Biochemist: The target is methylated-DNA--protein-cysteine methyltransferase from Xanthomonadales.

Target sequence: MLTRNMKSTPTTPEQRILAAIRAVPRGQVAGYGAIARRAGLPGRARLVARILGQNEDPGLPWHRILRSDGRIAFPPESAEFAEQCRRLRADGVEPRNGRVRMPEDEGTLDAALWAPR

Starting nanobody, numbered sequentially along the chain: QVQLVESGGGLVQPGGSLRLSCAASGFVFDLSAMNWVRQPPGKGLEWVSAIYGIDGTTYYADSVEGRFTIIRDNDKKMVYLQMTSLKTEDTAVYYCARVKGTGPVNDVSTITPEGQGTQVTVSS

Structural biologist: Every structure and outcome here comes from comparing computed predictions, and none is measured.

Biochemist: Would you keep the binder's serine 32 to threonine variant or drop it?

Structural biologist: Drop it; predicted binding suffers. Ser32 only grazes the target's Gly53, and with threonine the binder has no reliable placement. The added methyl group may crowd that helix, though so faint a contact explains little.

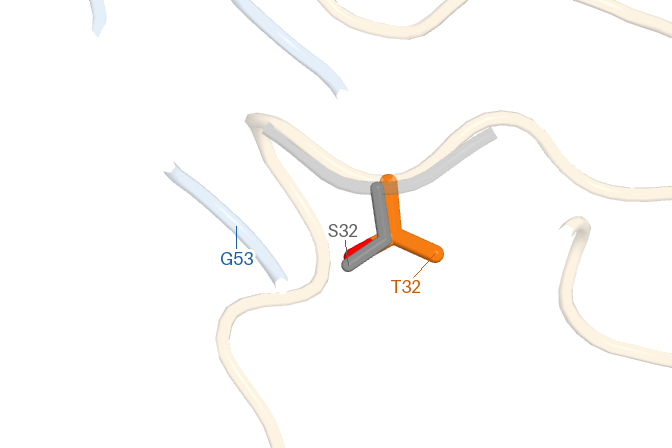
Serine 32 to threonine beside the target's Gly53, with the old side chain gray, the new one orange and target residues blue. Each close-up shows one of several predicted models, with close polar atoms joined by dashes; a bond that most other predictions lack is treated as absent in the text.

Biochemist: Would tyrosine 59 to tryptophan be a step backward for this binder?

Structural biologist: Yes, modelled binding worsens. Tyr59 hydrogen-bonds to the target's Arg46, whereas the variant's pose is uncertain. Tryptophan lacks the hydroxyl, but the trouble could just as well be fitting its larger ring.

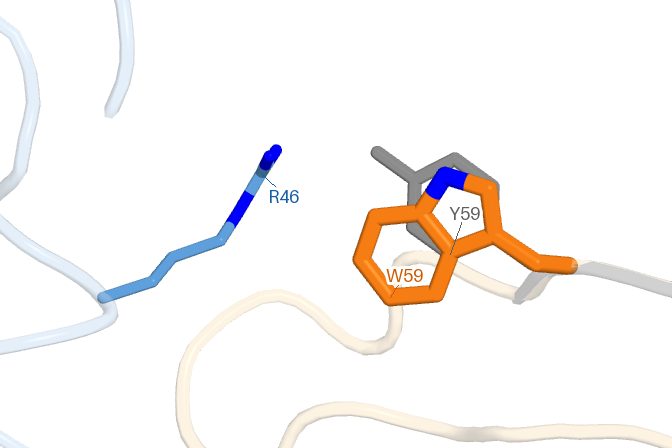
Tyrosine 59 to tryptophan, overlaid on the incumbent's pose, with the target's Arg46.

Biochemist: Can leucine 31 to lysine be regarded as beneficial for engaging the target?

Structural biologist: No, it is predicted to be detrimental. Leu31 nestles against the target's Ala49, Leu52, Gly53 and Phe74, and no convincing complex emerges with lysine. That patch is nonpolar, so it probably cannot repay the cost of stripping water from a charged amine.

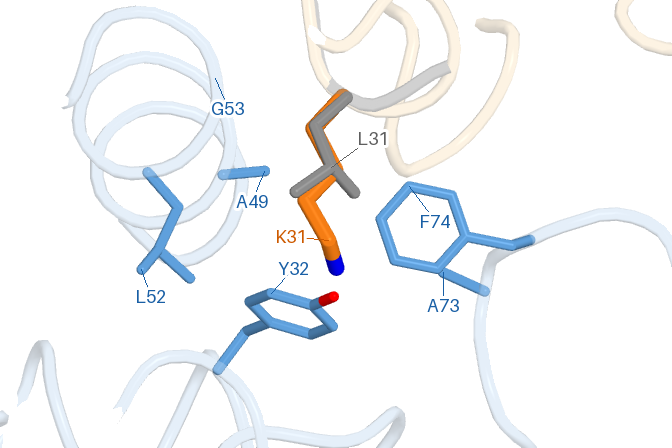
Leucine 31 to lysine, overlaid on the incumbent's pose, among the target's Ala49, Leu52, Gly53 and Phe74.

Biochemist: Can you tell me whether isoleucine 54 to leucine damages the interface?

Structural biologist: It doesn't; it is expected to benefit binding. Ile54 rests against the target's Ala49 and Trp114. Leucine keeps Ala49, trades Trp114 for the target's Tyr32 and Ala45, and gains a backbone hydrogen bond to its Arg67. Moving the branch one carbon outward may let the same volume settle better against these helices. This variant becomes the incumbent.

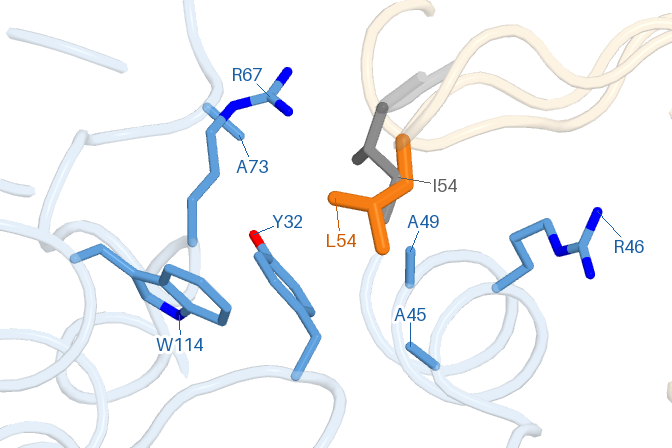
Isoleucine 54 to leucine with the target's Tyr32, Ala45, Ala49, Arg67 and Trp114.

Biochemist: With aspartate 30 to phenylalanine, is binding tightened or loosened?

Structural biologist: Loosened, by the look of the prediction. Asp30 lies against the target's loop residues Phe74 and Pro75, near the like charge of Glu80. Phenylalanine removes that possible repulsion and also reaches the target's Ala73, but the binder's Leu54 loses touch with the target's Ala45. The ring may nudge the binder out of its seat. Asp30 stays.

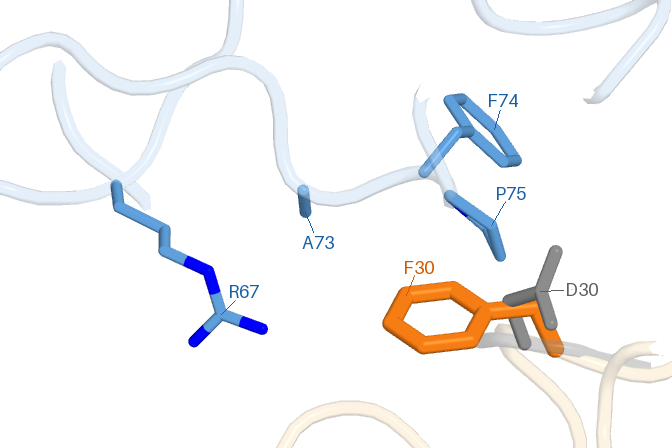
Aspartate 30 to phenylalanine with the target's Arg67, Ala73, Phe74 and Pro75.

Biochemist: Would you keep or drop valine 99 to tryptophan?

Structural biologist: Drop it; computed binding suffers badly. Val99 leans on the target's Arg50 and makes a backbone hydrogen bond to its Gln54. With tryptophan there is no dependable pose, perhaps because an indole cannot fit where the binder runs so close to the helix.

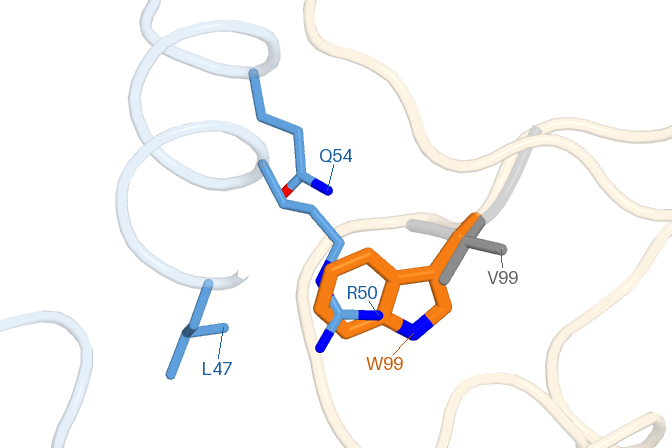
Valine 99 to tryptophan, overlaid on the incumbent's pose, with the target's Leu47, Arg50 and Gln54.

Biochemist: Would tyrosine 52 to arginine be a step backward?

Structural biologist: Yes, predicted binding worsens sharply. Tyr52 lies against the target's Arg46, and an aromatic ring is a good partner for a guanidinium group. The arginine variant cannot be placed with confidence, plausibly because it brings two positive charges together.

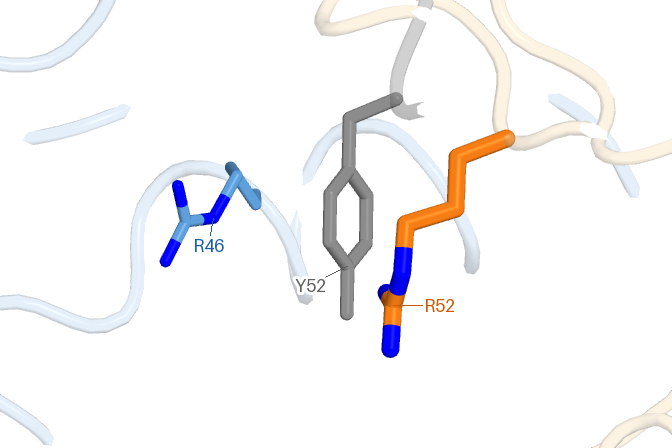
Tyrosine 52 to arginine beside the target's Arg46.

Biochemist: Can glycine 101 to threonine be counted as beneficial?

Structural biologist: No, it is strongly detrimental in the model. Gly101 makes backbone hydrogen bonds to the target's Arg50 and Gln54, and threonine leaves the docking unresolved. Having no side chain probably allows a close approach, or a backbone turn, that a branched residue resists.

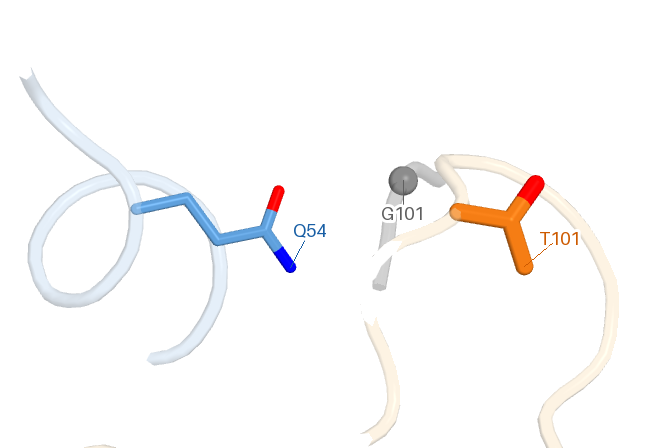
Glycine 101 to threonine, overlaid on the incumbent's pose, with the target's Gln54.

Biochemist: Does leucine 54 to tyrosine damage the interface?

Structural biologist: Yes, binding is expected to suffer greatly. Leu54 fits among the target's Tyr32, Ala45 and Ala49, with its backbone bond to Arg67, while tyrosine yields no trustworthy arrangement. Taken with the isoleucine result, this suggests a space selective for shape and too small for a phenol ring.

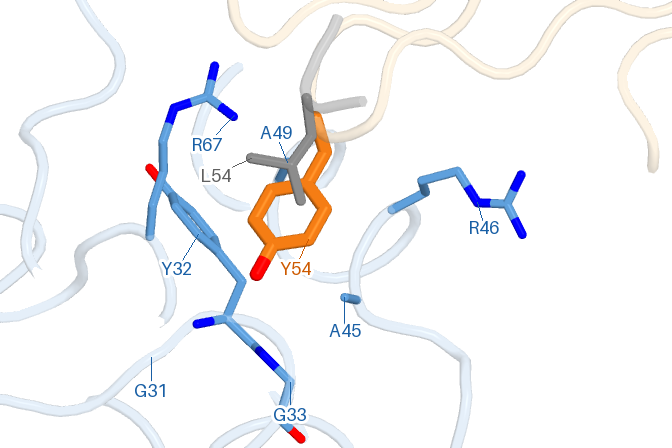
Leucine 54 to tyrosine, overlaid on the incumbent's pose, with the target's Tyr32, Ala45, Ala49 and Arg67.

Biochemist: Does lysine 100 to tryptophan tighten binding or loosen it?

Structural biologist: It loosens it considerably, going by the prediction. Lys100 merely brushes the target's Gln54, yet the variant has no clear binding mode. The contacts don't explain this; the bulky ring might disturb the binder loop carrying Val99 and Gly101.

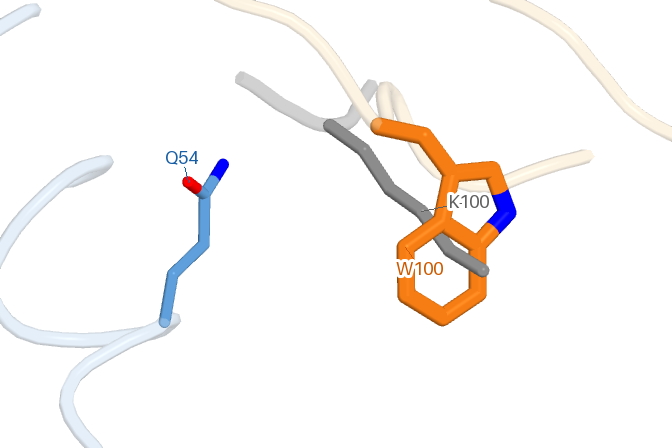
Lysine 100 to tryptophan, overlaid on the incumbent's pose, with the target's Gln54.

Biochemist: Would you keep the aspartate 55 to lysine variant or drop it?

Structural biologist: Drop it; modelled binding falls steeply. Asp55 sits against the target's Arg46 and forms a salt bridge with it. Lysine gives no credible pose, presumably because reversing the charge turns attraction into repulsion.

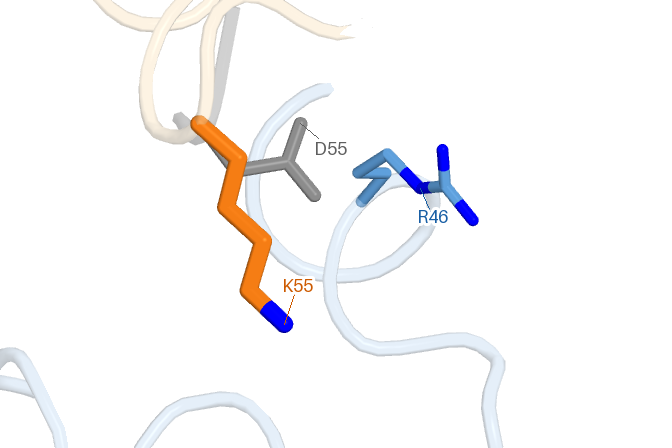
Aspartate 55 to lysine, overlaid on the incumbent's pose, with the target's Arg46.

Biochemist: Would leucine 31 to valine set this binder back?

Structural biologist: Yes, predicted binding is far worse. In the incumbent, Leu31 touches the target's Tyr32, Ala49, Leu52, Gly53 and Phe74; with valine, the binder's position is in doubt. Valine is nonpolar too, but shorter and branched nearer the backbone, so this patch seems to need reach and shape as well as hydrophobicity.

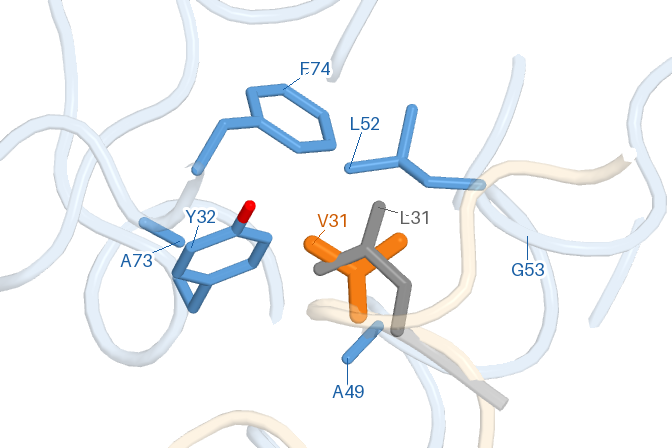
Leucine 31 to valine among the target's Tyr32, Ala49, Leu52, Gly53 and Phe74.

Biochemist: Can alanine 33 to aspartate be regarded as beneficial for engagement?

Structural biologist: Yes, it is predicted to be highly beneficial. Ala33 has no consistent contact with the target, whereas aspartate meets the target's Arg50 and forms a salt bridge. Pairing that arginine, which the binder already holds through backbone hydrogen bonds, likely outweighs a new like-charge approach between the binder's Asp75 and the target's Glu77. The incumbent now carries Asp33 along with Leu54.

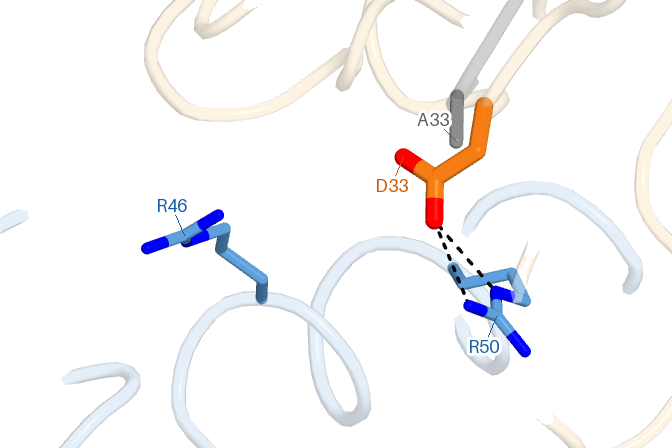
Alanine 33 to aspartate with the target's Arg46 and Arg50.

Biochemist: Could you tell me whether valine 28 to methionine harms the interface?

Structural biologist: It doesn't; computed binding improves. Val28 contacts the target's Gly53 and Phe74. Methionine keeps Phe74 and exchanges Gly53 for the target's Trp62, and the binder's Asp75 is no longer close to the target's Glu77. A longer, flexible, sulfur-bearing chain probably suits those aromatic rings. This mutation joins the incumbent.

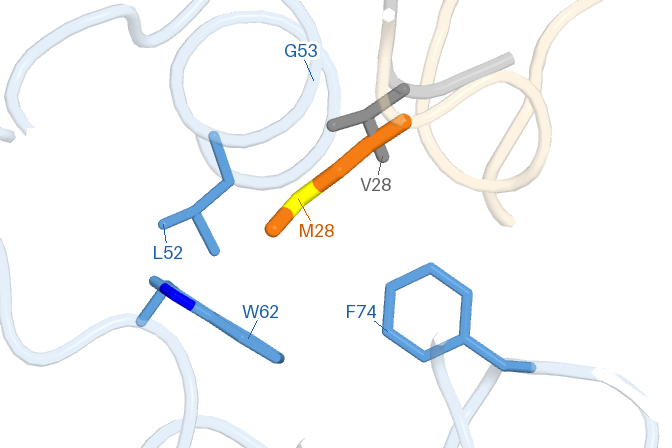
Valine 28 to methionine with the target's Leu52, Gly53, Trp62 and Phe74.

Biochemist: With aspartate 30 to tyrosine, is binding tightened or loosened?

Structural biologist: Loosened, as modelled. Tyrosine retains aspartate's contacts with the target's Phe74 and Pro75 and extends to its Ser78 and Glu80. Elsewhere, the binder's Met28 picks up the target's Gly53, while the binder's Asn74 loses the target's Pro75. As in the phenylalanine round, a ring here adds local contacts and costs one elsewhere, which may reflect a less favorable seating.

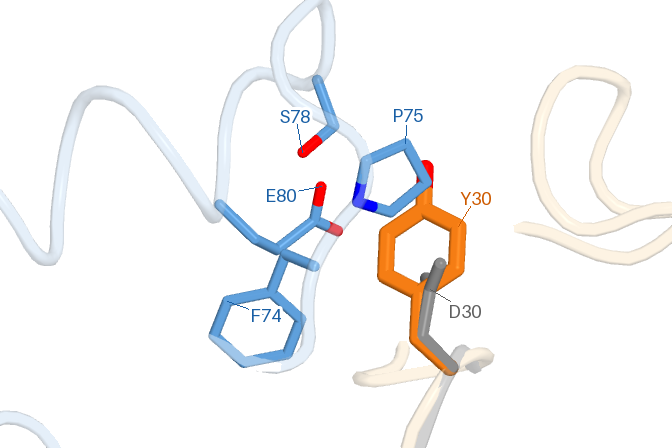
Aspartate 30 to tyrosine with the target's Phe74, Pro75, Ser78 and Glu80.

Biochemist: Would you keep tyrosine 59 to histidine or drop it?

Structural biologist: Either way; predicted binding hardly shifts. By this round Tyr59 only skims the target's Arg46, and histidine makes no lasting contact, so there seems little to lose. That hints that tryptophan's problem is bulk, although the surrounding design differs. The incumbent keeps tyrosine.

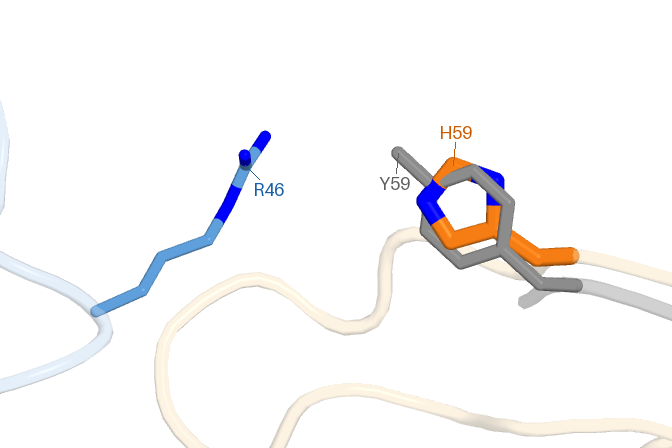
Tyrosine 59 to histidine beside the target's Arg46.

Biochemist: With Asp33 and Met28 now in the binder, would leucine 31 to valine be a step backward?

Structural biologist: Yes, modelled binding again worsens greatly. Leu31 sits against the target's Tyr32, Ala49, Leu52 and Phe74, and valine once more leaves the complex poorly defined. The gains nearby apparently cannot make up for a shorter side chain here.

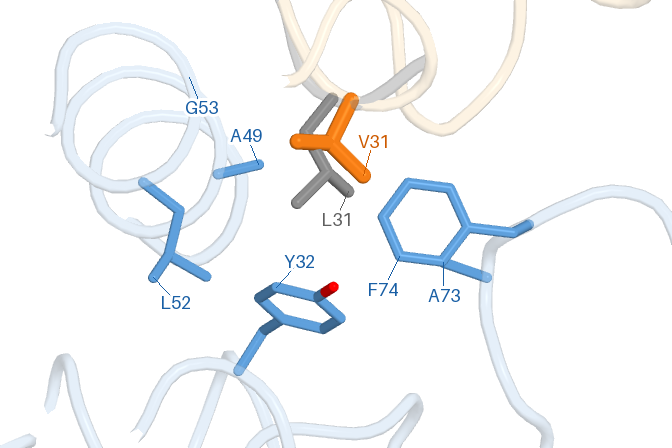
Leucine 31 to valine with the target's Tyr32, Ala49, Leu52 and Phe74.

Biochemist: Which design ranks best overall?

Structural biologist: The one combining valine 28 to methionine, alanine 33 to aspartate and isoleucine 54 to leucine. It is predicted to bind far better than the start, with a confidently modelled interface.

Its sequence: QVQLVESGGGLVQPGGSLRLSCAASGFMFDLSDMNWVRQPPGKGLEWVSAIYGLDGTTYYADSVEGRFTIIRDNDKKMVYLQMTSLKTEDTAVYYCARVKGTGPVNDVSTITPEGQGTQVTVSS

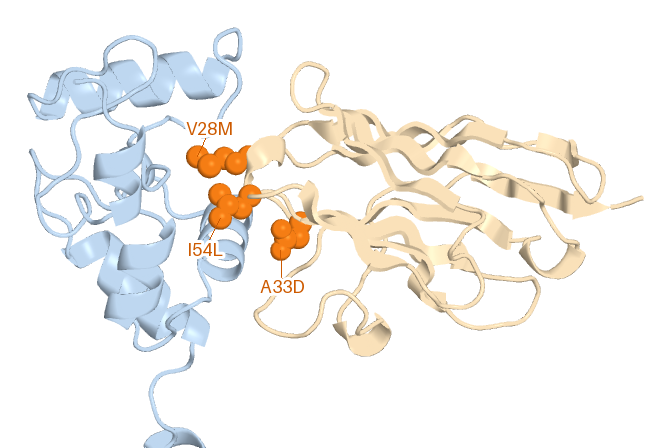
The whole final complex, target pale blue and binder pale orange, with the binder's changed side chains, Met28, Asp33 and Leu54, as orange spheres.

Biochemist: So what does this target want from a binder?

Structural biologist: The predictions favor acidic partners for its helical arginines: the binder's Asp55 for Arg46, with the ring of Tyr52 alongside, and the binder's Asp33 for Arg50. They also favor nonpolar side chains of particular shapes. Leucine at binder position 31 fits the target's Tyr32, Ala49, Leu52 and Phe74, leucine at 54 fits its Tyr32, Ala45 and Ala49, and methionine at 28 reaches its Trp62. In the binder's long loop, compact Val99 and Gly101 appear to let the backbone approach and hydrogen-bond to the target's Arg50 and Gln54.

On the binder, they disfavor positive charge at 31, 52 or 55, valine at 31, threonine at 32 or 101, and large rings at 30, 54, 99 or 100. Position 59 accepts histidine but fares worse with tryptophan. And as position 30 shows, touching more of the target does not by itself improve predicted binding.